# Fitting a helical minibinder to a SnoaL-like domain

The site on this bacterial SnoaL-like domain-containing protein poses a problem of mixed chemistry. Nonpolar side chains lie among amides, charges and loop backbone, so a binder must cover greasy surface while giving the polar groups either a partner or access to water.

Target sequence: MNLANIVQRGWEALGAGDFDTLVTDYVEKMIFIMPGQADVLKGRQAFRSALDNLGEILPPGFEITGLRQLEGENEIVSIVEWKSDKMIASQLSVLFKFEGDQIYEERWFVDTEQWKSVF

Starting minibinder, 83 residues: SEERRRLLEEAKRIFRRAVREPDPNFREKMRKVLEKLLKEVESEEAKEKIRRIISILENEDSGYDMIMILFEIALLLGTLEAQ

Backbone model:
């Protein structure tokens, strides 16, 4: 299975709220990075727990409306189109780094001023 | 420990309420719980994350708005729940 397909099924699991299935594609010692943090979240178990908390702070009406993958040797960048009640259309990107067929780093790139404005 | 679990549950309640509606006492409530959690966690890495968030909560002029603070706390709570 190519890496882009692994990332795409991850986005599908996230959209379905199936966080248990989502994290099976990550190594135990993965790291997760959101913009504006000095530190990173470490560990698949911590990431799984954090997903429940993060789900509570989505912008009202948040939807992913498009997905495009850019492929590197052991990394994928998702270009994610999204909308919300206060955002007609915007984009963000997420970098996934792989060890074999499992993710060891996930890093988000988002306009934090725009993100804050739609809550 | 039982005290750690109790404090973590309290922090989660404060977080969830603040997500749903403004709480003018949020910074003070969360700071107090996090200071108690500092005494109960063993990981130096977790302690450093807690200290950083306490500093942000104490400094209203830090440039952090509430949404960014809530994201930081969501990730911290995930870390503490996994330990």
């Amino acid at each position: 299975m190519n890496l882009a397909n692994i990332v795409q099924r991850g986005w599908e699991a996230l959209g379905a709220g199936d966080f248990d299935t989502l994290v099976t594609d990550y190594v135990e010692k993965m790291i997760f990075i959101m913009p504006g943090q000095a530190d990173v979240l470490k560990g698949r178990q911590a990431f799984r727990s954090a997903l429940d908390n993060l789900g509570e702070i989505l912008p009202p009406g948040f939807e992913i409306t498009g997905l495009r993958q850019l492929e590197g040797e052991n990394e994928i960048v998702s270009i994610v189109e999204w909308k919300s009640d206060k955002m007609i259309a915007s984009q963000l990107s997420v970098l996934f780094k792989f060890e074999g067929d499992q993710i060891y780093e996930e890093r988000w790139f988002v306009d934090t001023e725009q993100w804050k404005s739609v809550f | 420990s039982e005290e750690r679990r109790r404090l973590l549950e309290e922090a989660k309640r404060i977080f969830r309420r603040a997500v749903r509606e403004p709480d003018p006492n949020f910074r003070e409530k969360m700071r107090k719980v996090l200071e108690k959690l500092l005494k109960e966690v063993e990981s130096e890495e977790a302690k450093e994350k807690i200290r950083r968030i306490i500093s942000i909560l104490e400094n209203e002029d830090s440039g952090y708005d509430m949404i960014m603070i809530l994201f930081e706390i969501a990730l911290l709570l995930g870390t503490l729940e996994a330990q």

Every structure and every effect reported here comes from computation rather than measurement. Each mutant is made from the baseline, the best design so far, and compared with it. The starting design is the first baseline and meets the target mainly through its helix 4, flanked by helices 1 and 3.

## The polar edges of helix 4

The first edit, E72A, shortens a helix 4 glutamate that lies against the target's Q37 and hydrogen bonds to it. The mutant ranks better and becomes the baseline. A72 only grazes Q37, while the binder's Y64 now rests on target G36. The hydrogen bond may not have repaid the cost of holding a flexible, charged side chain against this loop.

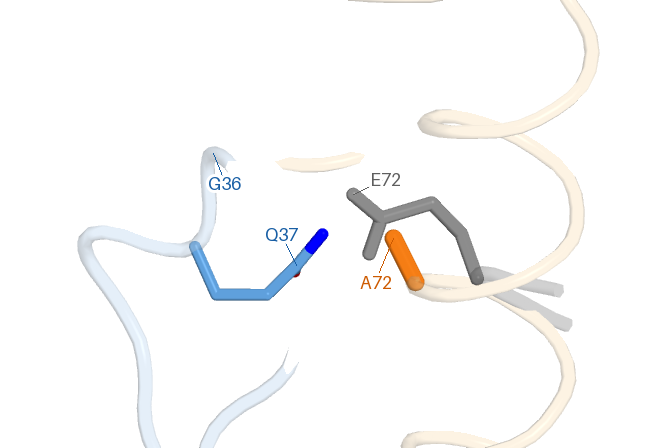
E72A beside target G36 and Q37, with the old side chain gray, the new one orange and the target's residues blue. The close-ups each come from a single predicted structure, whose polar contacts are dashed; a bond that most other predictions lack is treated as absent in the text.

Farther along the helix, E81F replaces a glutamate that just brushes the target's S49 and N53. This mutant ranks worse. The ring hardly reaches S49, and although the binder's G78 gains a backbone hydrogen bond to that serine, its A74 loses contact with target L54. A phenylalanine probably finds too little to bury against on this polar edge.

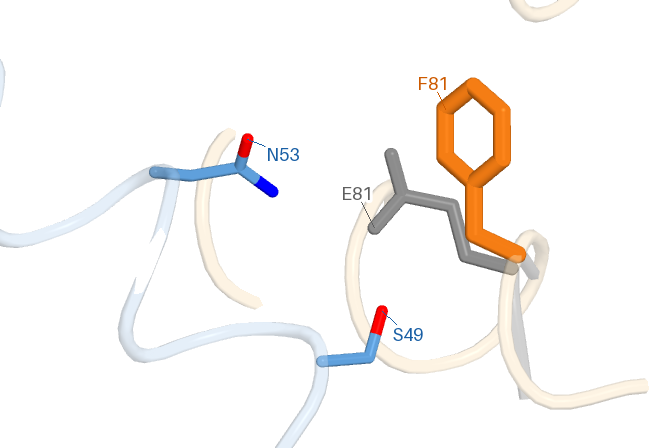
E81F with target S49 and N53.

## The nonpolar patch and its flanks

F15L, K49Q, L75M and L77H arrive together. In the baseline, F15 lies across the target's N53, E56 and I57, and K49 pairs with target D39 and hydrogen bonds to the backbone of V40. L75 nestles among target F32, M34, L41 and L54, while L77 skims N53. The combination ranks worse. L15 has no lasting contact, Q49 loses both polar bonds, M75 keeps only F32 and L41, and H77 still skims N53. With packing and charge pairing both reduced, the cause cannot be narrowed to one edit.

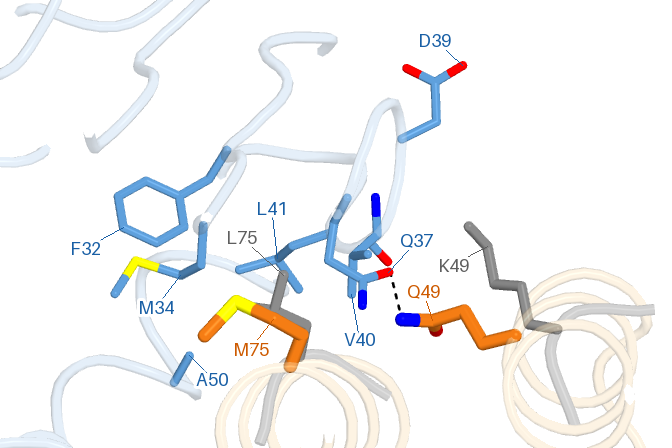
L75M and K49Q among target F32, M34, D39, V40 and L41.

On helix 1, V19E puts an acid in place of a valine that leans on the target's I57. The result ranks far worse, and no reliable binding arrangement emerges. A plausible reason is that the carboxylate would sit beside nonpolar I57 and near the like charge of target E56.

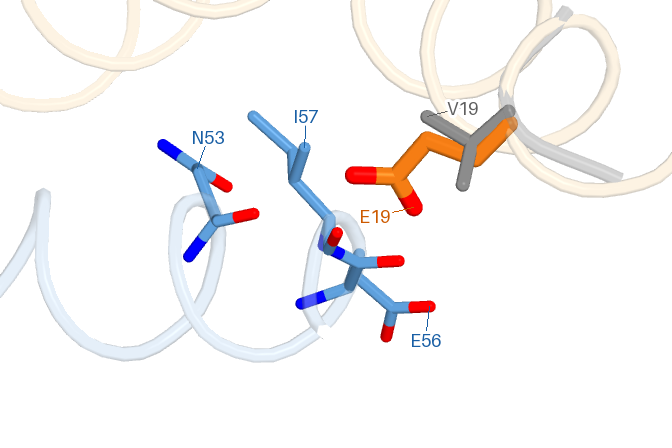
V19E laid onto the baseline's pose, near target N53, E56 and I57.

L75Y alters just the leucine that sits among the target's F32, M34, L41 and L54. It ranks far worse. The tyrosine makes extensive contact, including hydrogen bonds to the backbone of F32 and M34, but no longer reaches L54. Elsewhere, the binder's E45, K49 and A74 lose their polar bonds to target K42, V40 and N53, respectively. The larger ring seems to fit only by shifting the binder, so local gains come at the expense of the wider interface.

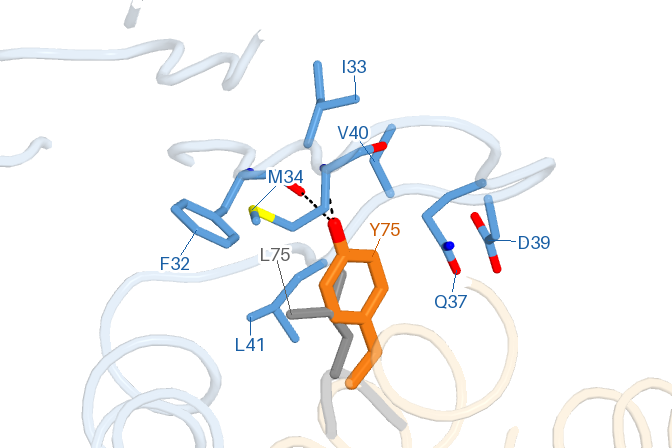
L75Y with target F32, M34, Q37, V40 and L41.

The next mutant pairs L75K, at that same leucine, with I67P, at an isoleucine that contacts the target's T112, W115 and K116. The pair ranks far worse and has no dependable placement on the target. Either edit could be responsible: lysine brings a charge into a nonpolar patch, and proline can disturb a helix.

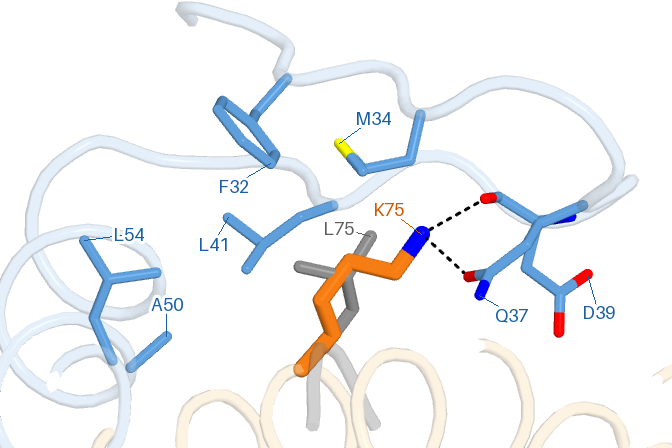
L75K amid target F32, M34, L41 and L54.

V19I, E45K, I67A and L75T change the valine on target I57, the glutamate paired with target K42, the isoleucine beside target W115 and the leucine in the nonpolar patch. Together they rank far worse, leaving the binder's position uncertain. K45 would face a like charge, and A67 and T75 offer less nonpolar surface, but these possible costs cannot be separated.

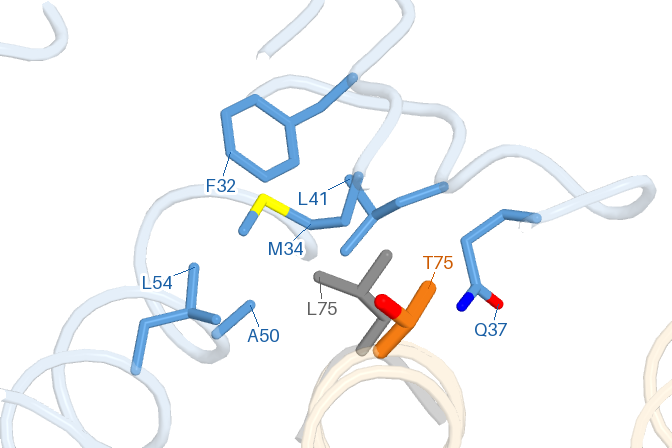
L75T laid onto the baseline's pose, with target F32, M34, L41 and L54.

## Facing the target helix around N53

A74R enlarges an alanine that fits against the target's N53 and L54 and hydrogen bonds to N53 through its backbone. The mutant ranks far worse. No trustworthy complex is predicted, probably because the two helices approach too closely here to accommodate arginine.

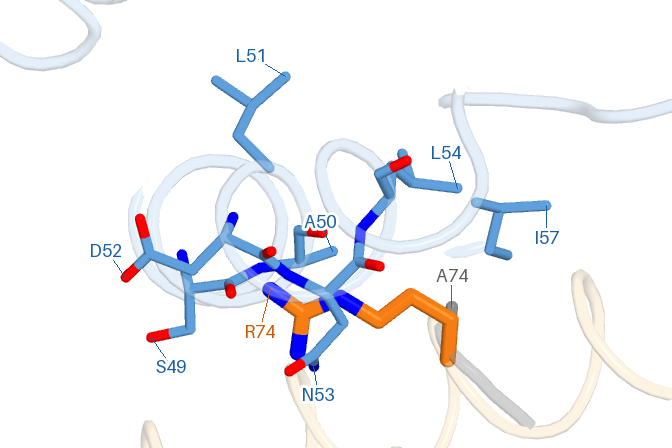
A74R laid onto the baseline's pose, facing target A50, N53, L54 and I57.

One turn along, G78S adds a side chain where glycine lightly touches the target's A46, S49, A50 and N53. Small as the edit is, it ranks far worse. The serine presses on S49 and A50 and hydrogen bonds to N53 and the backbone of A50. The binder's E81 also bonds to N53, but A74 loses its own bond to that residue, and binder D65 loses one to target T112. Glycine likely permits a close approach that even serine disrupts.

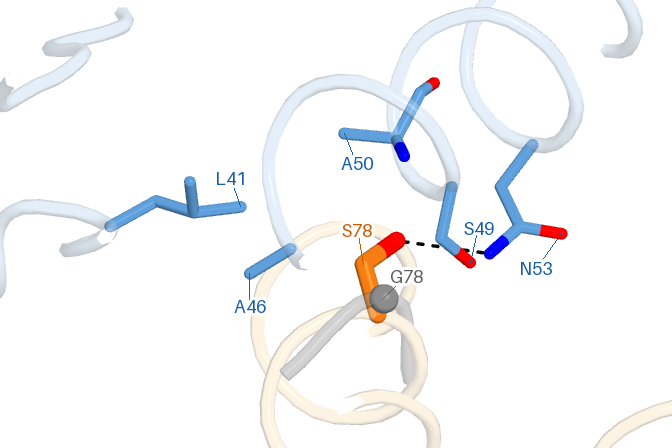
G78S with target A46, S49, A50 and N53.

## Between the target's M34 loop and I57

K49A, R52E, F71A and A72L are tested as a set. The binder's K49 and R52 both form salt bridges with target D39, F71 spans target M34, P35 and I57, and A72 grazes target Q37. The set ranks far worse. A49, E52 and L72 make no sustained contact, and A71 scarcely reaches the target. Losing the charge pairs and most of the bulk at 71 could both contribute.

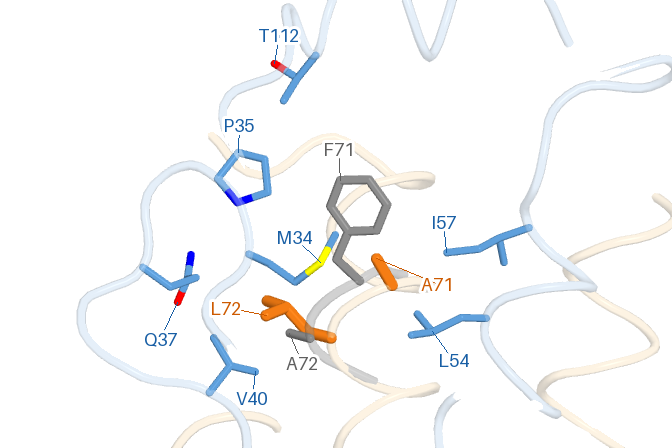
F71A and A72L near target M34, P35, Q37 and I57.

Another set combines V19A, V33I, D61G and F71L. Of the old residues, V19 rests on target I57 and F71 on target M34, P35 and I57, while V33 and D61 have no regular partner on the target. This mutant ranks better, and all four edits pass into the baseline. A19 now meets E56, L71 retains M34 and I57, and I33 and G61 stay clear. The binder's D65 and M68 gain packing on target K116, and its I67 on target F119, though some contacts with target G36 and T112 disappear. Smaller nonpolar residues may let the binder settle differently, but no single edit can claim the gain.

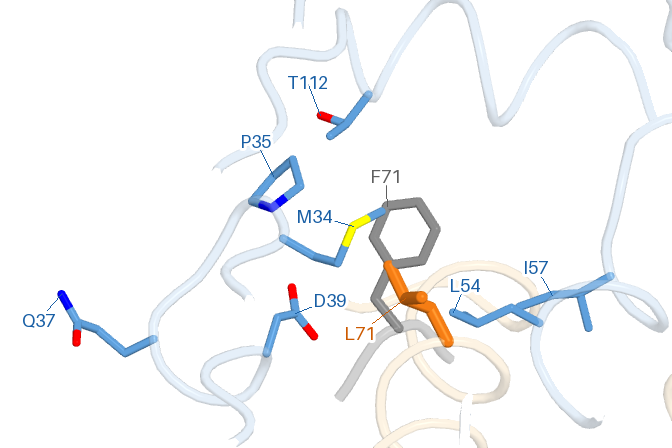
F71L with target M34, P35 and I57.

A19K, R52A, G63W and G78N follow. A19 touches the target's E56, while R52, G63 and G78 only brush target A38, K116 and the helix around A50, respectively. The mutant ranks far worse, with no convincing bound structure. Crowding at 78 would agree with the serine result, although the other edits may also matter.

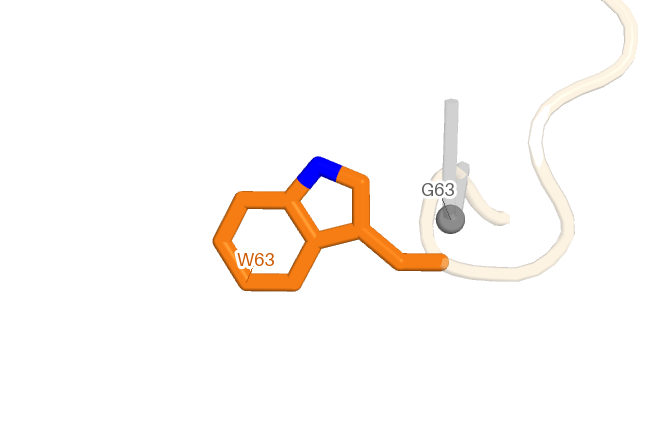
G63W laid onto the baseline's pose, with no target residue close enough to be drawn.

## Helix 4 and the target's C-terminal end

L70P replaces a helix 4 leucine that lies on the target's I57. It ranks far worse, and the prediction finds no secure docking. Proline removes much of the packing surface and cannot donate a backbone hydrogen bond, so it probably distorts the main binding helix.

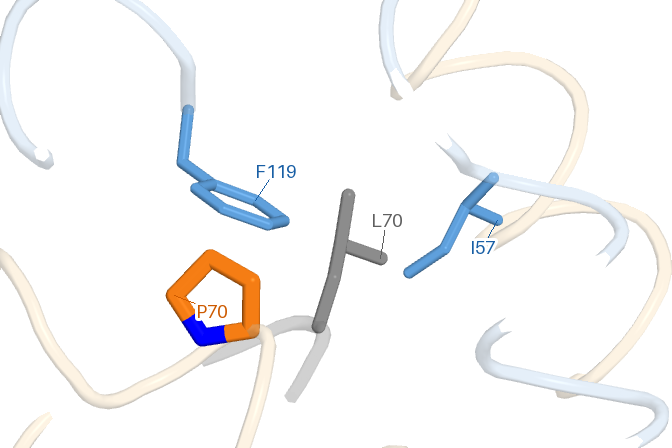
L70P with target I57 and F119.

D65Y and I67L change a loop aspartate that contacts the target's K116 and an isoleucine that contacts its F119. This pair ranks far worse. L67 reaches both W115 and F119, but Y65 makes no lasting contact, and the binder's M68 comes away from target T112 and K116. Removing the acid beside K116 is a possible cause, though the altered shape at 67 may share the blame.

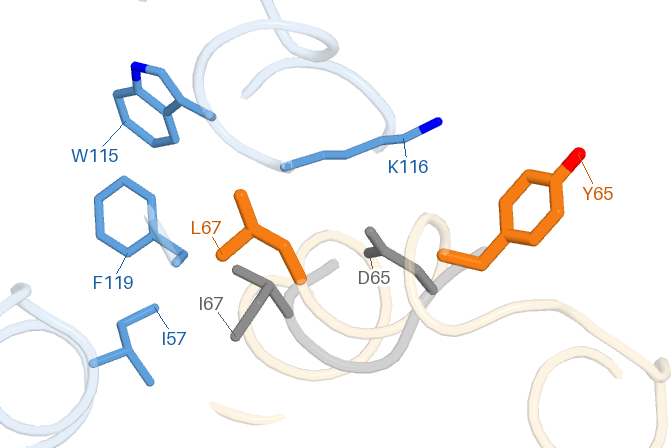
I67L and D65Y near target W115, K116 and F119.

L70I, A74M, L75V and T79I all fall on helix 4. The old residues meet, in turn, target I57, N53, the patch around F32 and, faintly, L41 and A46. The mutant ranks far worse and lacks a credible binding position. Methionine may crowd position 74, as arginine appeared to, and valine may underfill the patch, but neither is tested alone.

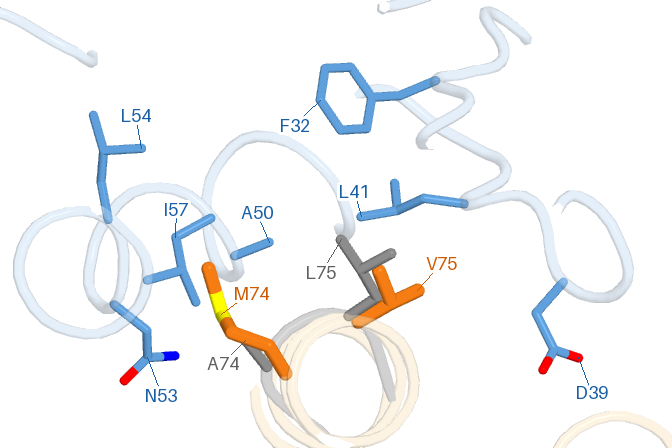
L75V and A74M with target F32, L41, N53 and L54.

S43D changes a loop serine with no regular target contact, and its companion M68D changes a methionine lying on the target's T112 and K116. The mutant ranks better, so both edits are carried forward. D43 stays off the target, whereas D68 forms a salt bridge with K116 and a hydrogen bond to Q37 through its backbone. The binder's L75 loses contact with target M34. The new charge pair is the likeliest explanation for the gain, although an indirect effect of D43 cannot be excluded.

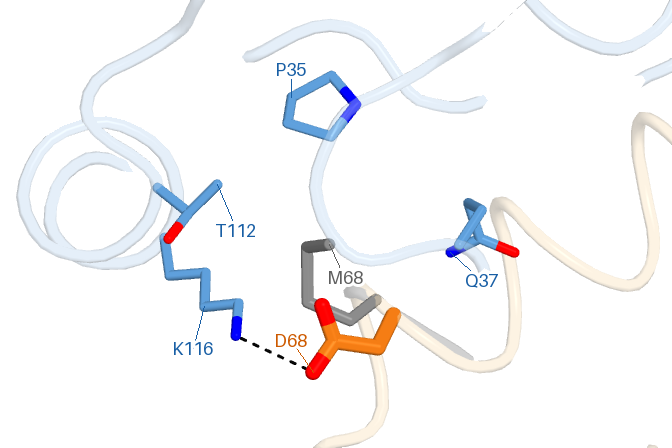
M68D with target Q37, T112 and K116.

## Helix 1 over the target's N53 and I57

F15L, earlier part of a set, is now made alone at the ring covering the target's N53, E56 and I57. It ranks worse, and the baseline stands. Leucine only just reaches N53 and I57, and new contacts from binder R16 to target E56 and binder A72 to target Q37 do not compensate. The ring's breadth appears useful for spanning this surface.

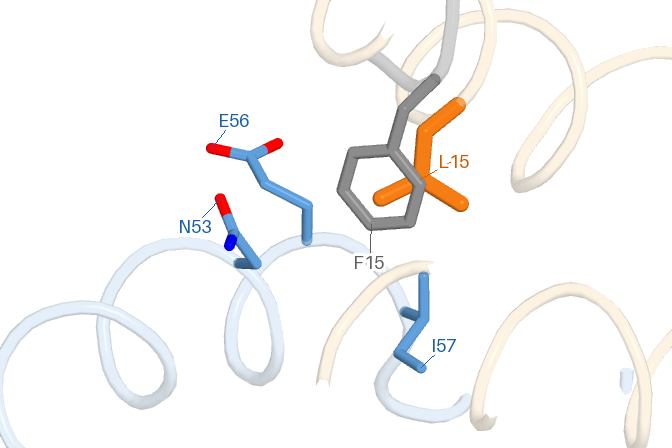
F15L with target N53, E56 and I57.

## What the target asks of a binder

The best design overall carries V19A, V33I, S43D, D61G, M68D, F71L and E72A. It ranks far better than the start, and its interface is predicted with confidence.

Final sequence: SEERRRLLEEAKRIFRRAAREPDPNFREKMRKILEKLLKEVEDEEAKEKIRRIISILENEGSGYDMIDILLAIALLLGTLEAQ

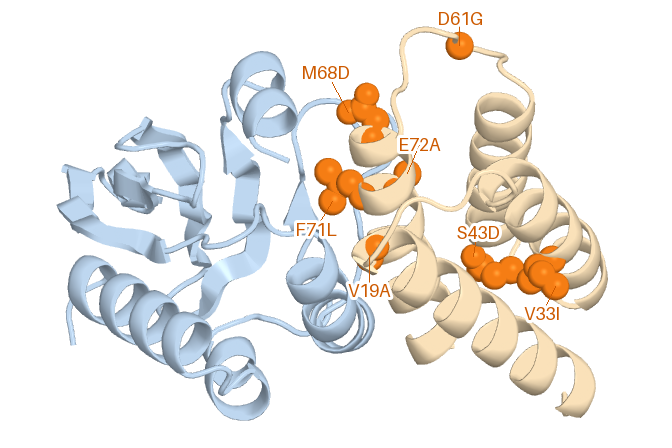
The whole final complex, with the target pale blue, the binder pale orange and the side chains that differ from the start as orange spheres.

The predictions favor an unbroken helix 4 with closely fitted nonpolar side chains: L75 against the target's F32, L41 and L54, L70 and L71 against its M34 and I57 region, and I67 against its F119. Helix 1 adds the broad ring of F15 over target N53, E56 and I57. Small residues are favored at binder positions 74 and 78, where the helices meet, and alanine suits 72 and is accommodated at 19.

Around this core, the favored design matches charges. Its D65 and D68 pair with the target's K116, its E45 with K42 and its R52 with D39, while its K49 bonds to the backbone of target V40. The individual worth of these bonds is less certain, since they were edited only in combinations.

The predictions argue against proline within helix 4, added bulk at 74 or 78, tyrosine at 75, an acid at 19 and phenylalanine at the polar edge position 81. Extra hydrogen bonds are not enough to improve predicted binding when the side chain that makes them disturbs the surrounding fit.